# Antibody Fv variants against methylated-DNA--[protein]-cysteine S-methyltransferase

The target is methylated-DNA--[protein]-cysteine S-methyltransferase from the Parcubacteria group.

Target sequence: MEKEISFTERVQHLVRKIPSGETRSYKEVAIAAGSPGAARAVGTIMRNNYIPDIPCHRVVRSDGNVGGYNRGGTSRKEELLKKEGVDI

Starting Fv, numbered sequentially along each chain: VH: EVQLVESGGGLVQPGGSLRLSCAASGFTLSSYFMNWVRQAPGKGLEWVGEIQLILNKTTTHYAESVKGRFTISRDDSKNSLYLQMNSLKTEDTAVYYCARFSAALFLLSSSSDAGGPWGQGTTVTVSS VL: DIVMTQTPLSLSVTPGQPASISCKSSQSLNELFEFYIFNWVLQKPGQSPQRLIYEASKLDSGVPDRFSGSGSGTDFTLKISRVEAEDVGVYYCMQLTRSFTFGQGTKLEIK

Folding the sequences together gives this model.
């Protein structure tokens, strides 16, 4: 039987493509992954991600709030983004 | 062969209920972004709603025109999709299609979906 | 909701001549990750709809290369370089970025 790649795999693939110095919202990632209403699921995938080459810190809330980060919390996420040149 | 077959359409009075079915063959329904789309007589296409399994949780979304009245569900053991329609109105009169859309971003290689299948449709008539 | 507006709504074309259909969205469809979540769908007479173009410009499998899609932001175009009799039907644009919506459709007929 034919099988489409999973939503989780799509999200991971998309987030790998976010360049240093850029961010995307959880909603934007959900849309690009084919499920426009799945921003919460993107958040869950990011919180559960410990794969080193997936830059989870580059996914932020659309309201300007940086959101949580599973590797040192919001402060660490803000630090990483500032180092990459993101204007927070 | 990849195929979708809708059934359960018919004539119903305003305020009534009807349940549409969509049987899938040739692919695993729960692995795909599945949709209901409708077409009123002489009119264009209107998206009704979506269902997908994300993180072992069924996720559904609906067009505003049907929210609260229609429910999409899936029975994985029968590889079937359903549309439960309640509180039907005359403006719900349409041919109803089930359809396999994908965002097309990350389809499997040459075996990936080409924007289908869509079923043949089943007709719902809501008339007093 | 994002409103998708197609022009023209009806198109009558001599075989072998080009055709062009415009679709404008009420809000910008932001390019995400180098593509748009935007499709073109064809419904031939008596048939179910079928997707022709995905991500604004990519042809589905089996679609002839005389079809092309382009556009950005609010403004998207479907072109047929040489219309053939098999191209008759109703063409819909569709956005998938917010509450999936279709354009009104463009009926293409042979003159």

None of these antibodies has been made or assayed; all structures and binding effects are predictions.

## CDR-H3

On the starting Fv, which serves as the reference, H:A103N + H:S111R is predicted to be damaging. (H: and L: mark the heavy and light chains; unprefixed residues belong to the target.) H:A103 has no consistent partner, and H:S111 only grazes target E2. The mutant cannot be placed reliably on the target, so nothing shows whether the arginine reaches that glutamate.

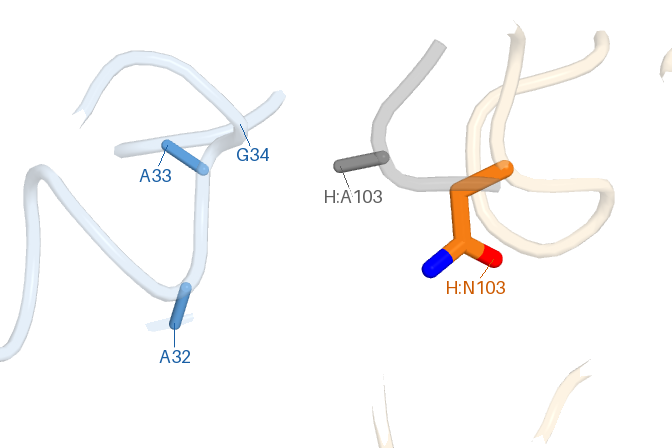
H:A103N beside target A32, A33 and G34, with the old side chain gray, the new one orange and target residues blue. Only one of the repeated predictions is pictured each time, with dashes for its possible hydrogen bonds; the discussion ignores those that don't recur across predictions.

H:S102D is also predicted to be damaging. The serine lightly touches target E4, so an aspartate could bring two negative charges together. Repulsion remains an inference, because the mutant's binding geometry is uncertain.

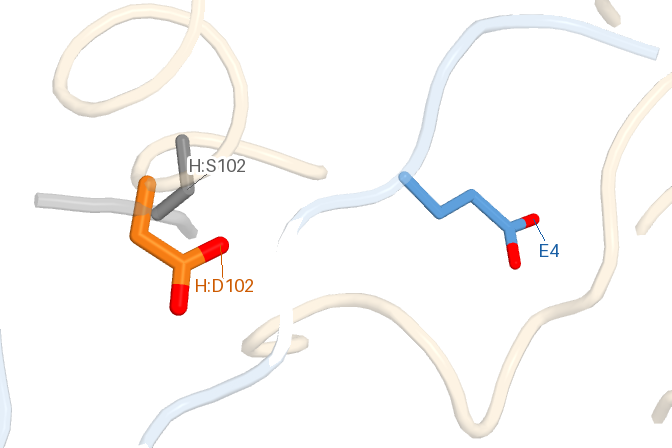
H:S102D with target E4.

Taken alone, H:A103N is predicted to be damaging. It yields no dependable complex, and the alanine has no steady contact whose loss would explain this. A larger, polar amide may fit poorly in this part of the loop.

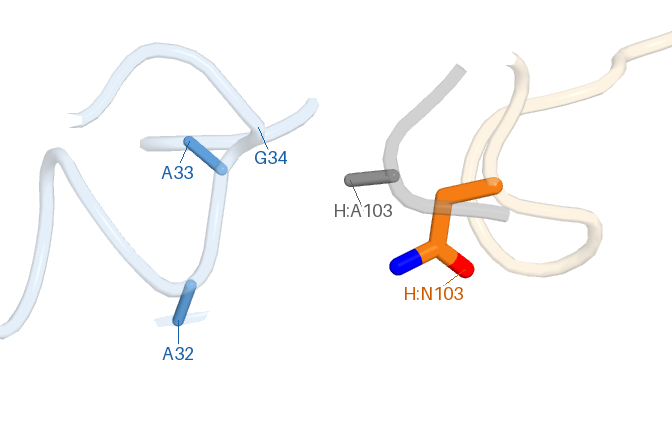
H:A103N superimposed on the reference pose, with target A32, A33 and G34.

## The light-chain loops and their heavy-chain neighbors

L:F33P, in CDR-L1, is predicted to be severely damaging. The phenylalanine lies against target L14, I18, R24, V29 and A32, a largely hydrophobic patch. Proline cannot cover the same surface and also restricts the loop backbone. Either could matter, although no reliable pose is available to check.

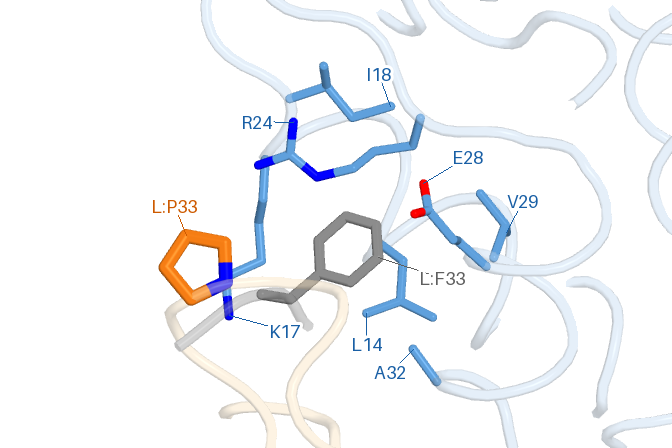
L:F33P superimposed on the reference pose, with target residues including L14, I18, R24, V29 and A32.

In CDR-L3, the prediction for L:L96Y + L:F100I is damaging. L:L96 brushes target I31 and P36, while L:F100 rests on P36. Aromatic rings pack well against proline, so isoleucine may forfeit a useful contact, or the added tyrosine may crowd the loop. The mutant's placement is uncertain, and the two effects cannot be separated.

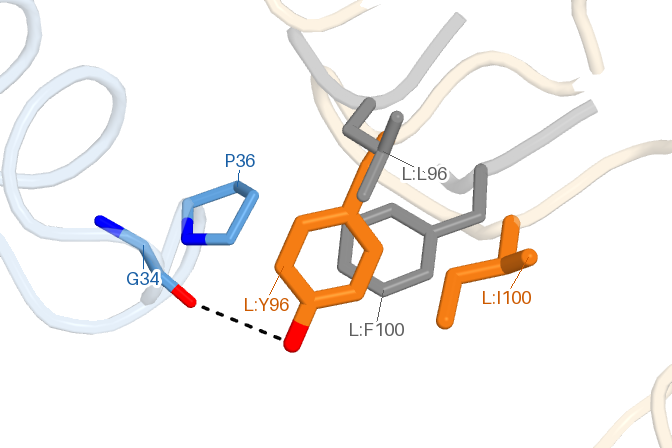
L:L96Y + L:F100I with target G34 and P36.

The CDR-H3 edit H:S111K is predicted to be damaging. Lysine might seem suited to target E2, which the serine just reaches, but no trustworthy pose emerges to support a salt bridge. An opposite charge nearby is apparently not enough in this setting.

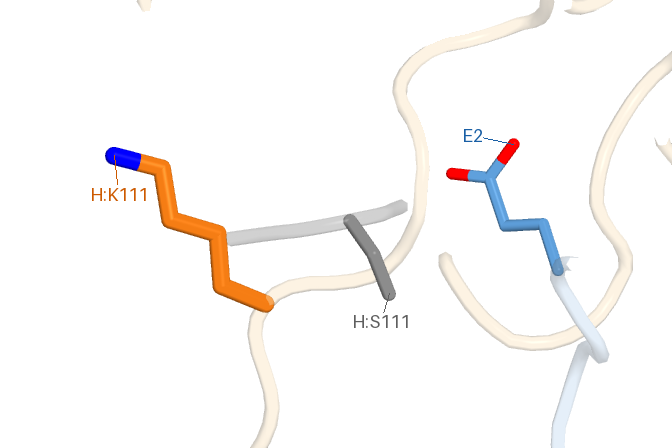
H:S111K superimposed on the reference pose, with target E2.

H:Y32S + L:F33L is predicted to be damaging, leaving the starting Fv as the reference. H:Y32, in CDR-H1, lies along target E2, K3 and E4 and hydrogen-bonds to the backbone of E2 and K3, probably beyond a serine's reach. At L:33, leucine stays hydrophobic but offers less surface to the patch around target L14 and V29. The mutant has no well-defined pose, and the loss of either ring could be responsible.

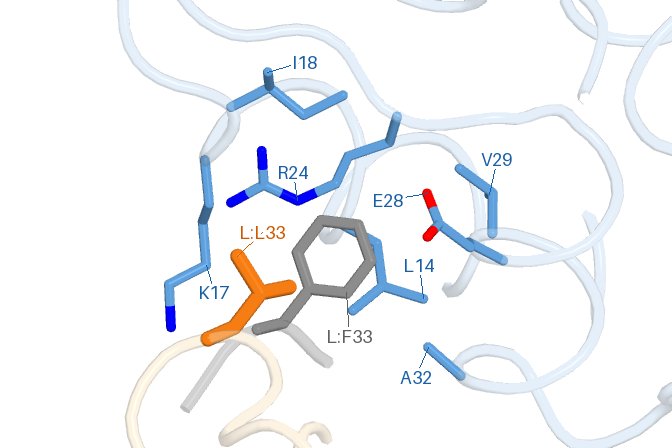
L:F33L with target residues including L14, I18, R24, V29 and A32.

L:T97L + L:R98D, in CDR-L3, is predicted to be advantageous and becomes the reference. L:R98 sits close to the like charge of target K27, whereas the aspartate has no steady partner, which suggests relief of repulsion without a new salt bridge. L:T97 packs against target I31, and its leucine replacement only skims I31 and P36. Elsewhere, H:G26 and H:T28 gain main-chain hydrogen bonds with target E2, H:F27 packs against E2, and L:L32 loses target A32. Neither edit can be credited alone.

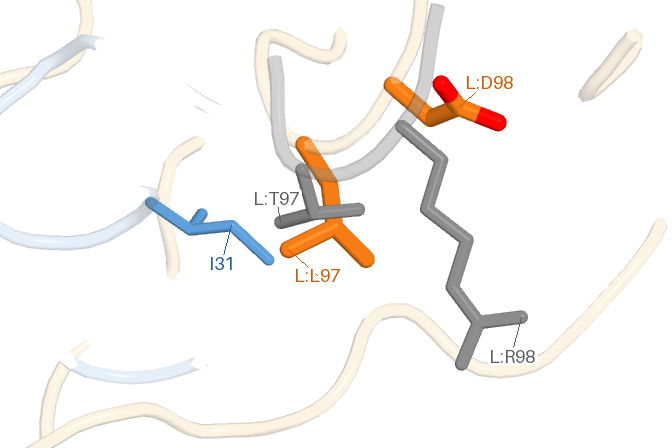
L:T97L + L:R98D with target I31.

## Loops facing the target helices

H:S31Y + H:L55Y is predicted to be strongly damaging. H:S31, in CDR-H1, contacts target E4, and H:L55, in CDR-H2, fits against the helical residues A41, T44 and I45. Both edits add bulk where a smaller side chain already meets the target. Crowding is plausible, but the mutant cannot be positioned with confidence.

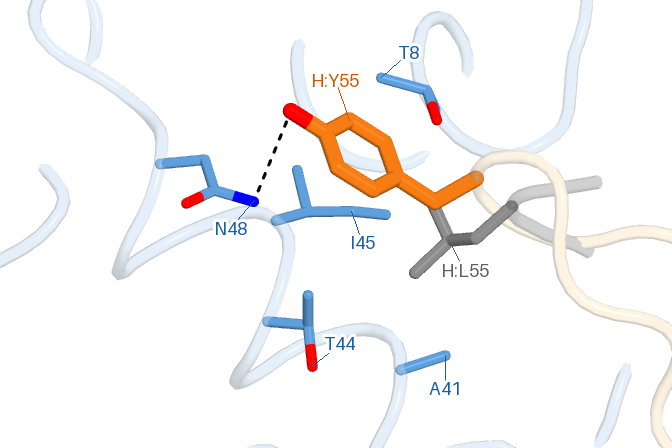
H:L55Y with target T8, A41, T44, I45 and N48.

The CDR-L1 edit L:L32I is predicted to be advantageous and is carried forward. Isoleucine keeps the leucine's contacts with target E28 and I31 and regains A32. Since the two side chains are the same size, branching closer to the backbone probably suits this helix surface better. CDR-H3 also adjusts: H:A103 gains target G34, H:L108 gains target H13, and H:L107 replaces H:F106 against target K17.

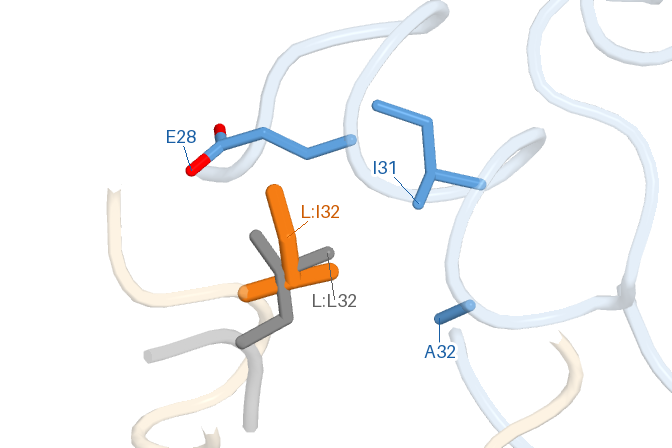
L:L32I with target E28, I31 and A32.

By itself, H:L55W is predicted to be severely damaging. The leucine's packing against target A41, T44 and I45 gives way to an uncertain pose. Together with the mutant containing H:L55Y, this suggests that the helix face accommodates an aliphatic side chain more readily than a large ring.

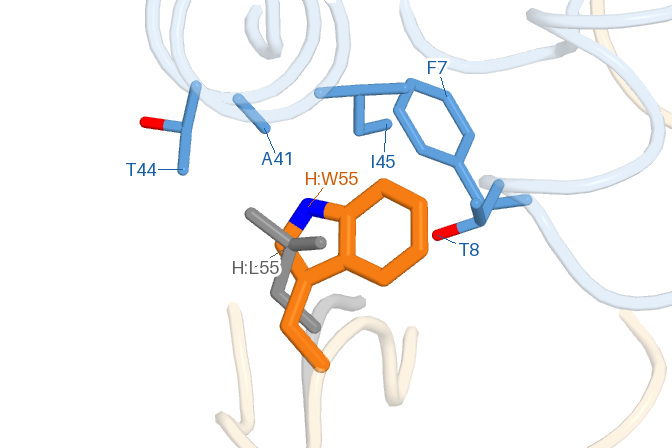
H:L55W superimposed on the reference pose, with target F7, T8, A41, T44 and I45.

For L:L97M + L:F100Y the prediction is advantageous, and both CDR-L3 edits join the reference. The partners stay the same, with L:97 on target I31 and L:100 on P36, while H:S31 gains target K3. Flexible methionine may settle more closely against I31, and tyrosine, unlike the earlier isoleucine, preserves a ring against the proline. The contacts do not reveal which edit matters more.

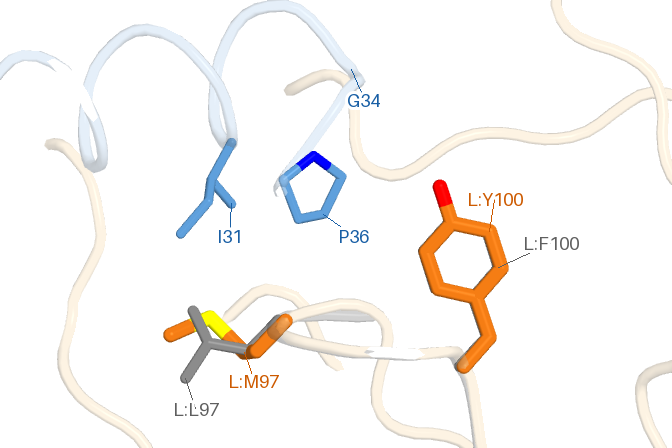
L:L97M + L:F100Y with target I31, G34 and P36.

## The heavy chain and the target's N-terminal segment

In CDR-H1, H:G26R + H:S31Y is predicted to be strongly damaging. The glycine's main-chain hydrogen bond with target E2 disappears, and the arginine finds no lasting partner. H:S31 contacts target K3 and E4 and bonds to the E4 backbone; the tyrosine instead lies along E4, I5 and S6, with a hydrogen bond from its backbone to R10. The Fv shifts, and H:V2, H:F27 and H:T28 all lose their hold on E2. New hydrogen bonds from H:T28 to target E4 and from H:E50 to target S35 apparently do not compensate.

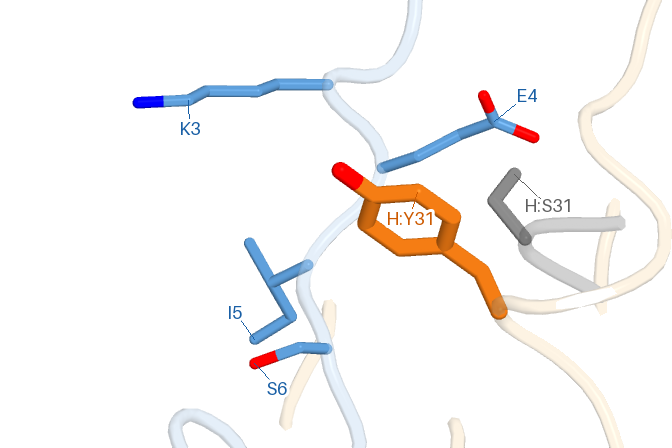
H:S31Y with target K3, E4, I5 and S6.

H:T28D + H:L107F is predicted to be tolerated, with essentially no change, so the reference stands. The aspartate retains target K3, adds M1 and keeps the hydrogen bond with E2, which uses only main-chain atoms. In CDR-H3, phenylalanine packs against target L14 and K17, where leucine only grazes target H13 and L14. H:S109 gains a hydrogen bond to E4, and H:S31 loses K3. The added contacts bring no net predicted benefit.

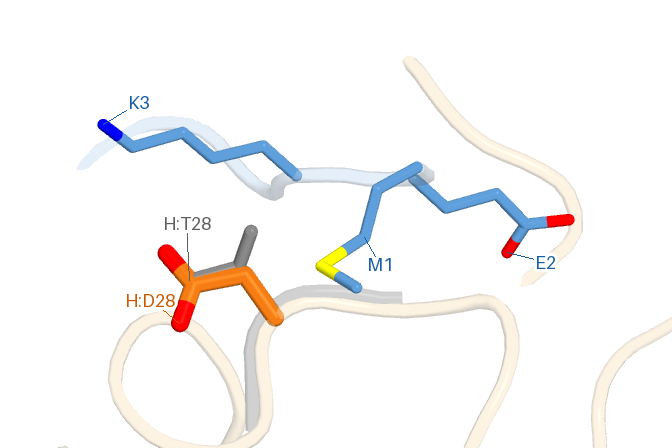
H:T28D with target M1, E2 and K3.

H:Q52M + H:S111K is likewise predicted to be tolerated, a neutral result that is not carried forward. Methionine gives up the CDR-H2 glutamine's hydrogen bond to target S35, but H:E50 forms one and may compensate. H:S111 contacts target I5 in this reference, whereas the lysine merely brushes E4. Since H:S111K alone is predicted to harm the starting Fv, its effect seems to depend on the surrounding sequence.

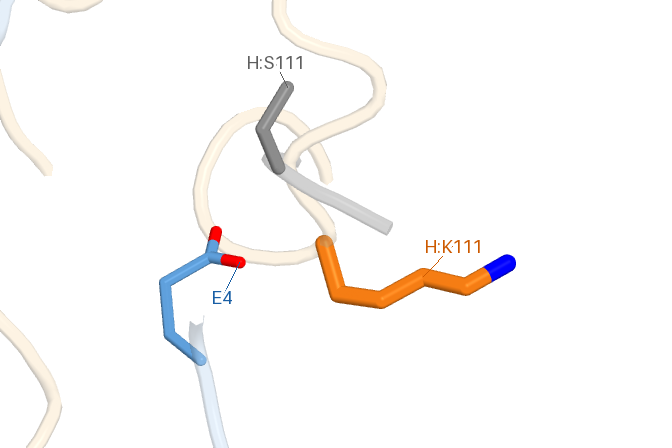
H:S111K with target E4, the reference superimposed on the mutant's pose.

The CDR-H3 pair H:L105N + H:D113S is predicted to be damaging. H:L105 both packs against target A32 and shares a main-chain hydrogen bond with it, and asparagine keeps neither interaction. The faint contact of H:D113 with target E4 also disappears. H:A103 loses target G34 and P36 and H:F33 loses F7, although H:L107 gains R10. Loosening around A32 is a likely cause, but neither edit is examined alone.

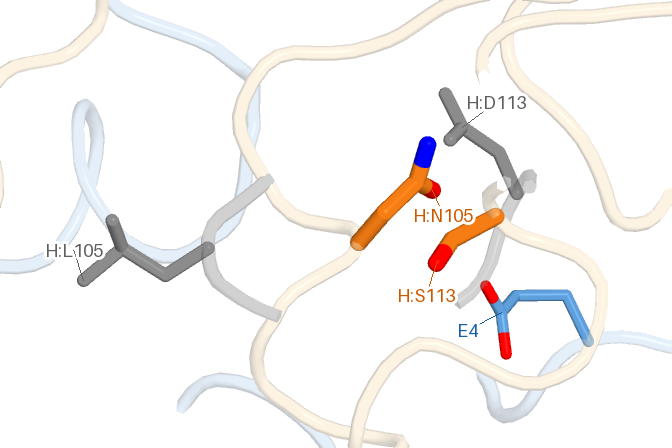
H:L105N + H:D113S with target E4, the reference superimposed on the mutant's pose.

## The whole interface

The best design carries L:L32I + L:T97M + L:R98D + L:F100Y with an unchanged heavy chain. It is predicted to be far better than the starting Fv, and its interface is modelled with confidence.

Best design: VH: EVQLVESGGGLVQPGGSLRLSCAASGFTLSSYFMNWVRQAPGKGLEWVGEIQLILNKTTTHYAESVKGRFTISRDDSKNSLYLQMNSLKTEDTAVYYCARFSAALFLLSSSSDAGGPWGQGTTVTVSS VL: DIVMTQTPLSLSVTPGQPASISCKSSQSLNEIFEFYIFNWVLQKPGQSPQRLIYEASKLDSGVPDRFSGSGSGTDFTLKISRVEAEDVGVYYCMQLMDSYTFGQGTKLEIK

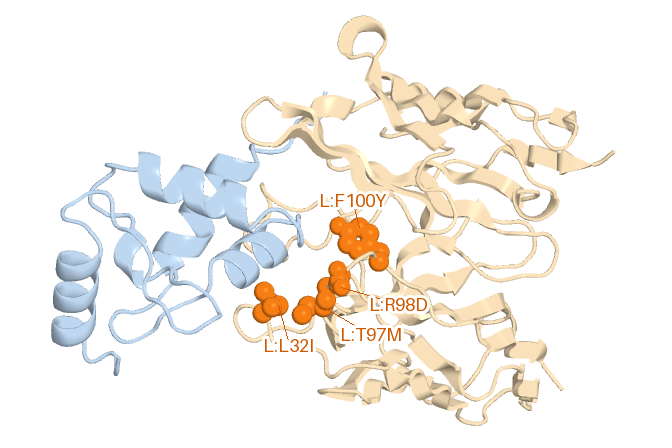
The complete complex, with the target pale blue, the Fv pale orange and side chains that differ from the start as orange spheres.

The predictions favor hydrophobic coverage of the target's helices and adjoining loop. On the light chain, this means phenylalanine at L:33 on the patch around target L14 and V29, isoleucine at L:32, methionine at L:97 against I31, and an aromatic ring at L:100 against P36. On the heavy chain, it means leucine at H:55 against target A41, T44 and I45, leucine at H:105 against A32, and a small alanine at H:103. They also favor keeping H:G26, H:S31 and H:Y32 along target E2 to E4, where main-chain hydrogen bonds and a salt bridge from H:R100 to E2 hold the N-terminal segment.

The predictions argue against proline at L:33, large rings at H:55, aspartate at H:102 and asparagine at H:103. Paired edits suggest, less firmly, avoiding tyrosine at H:31 and a positive charge at L:98 near target K27. Adding a positive charge at H:111 brings no predicted gain despite the acidic target residues nearby.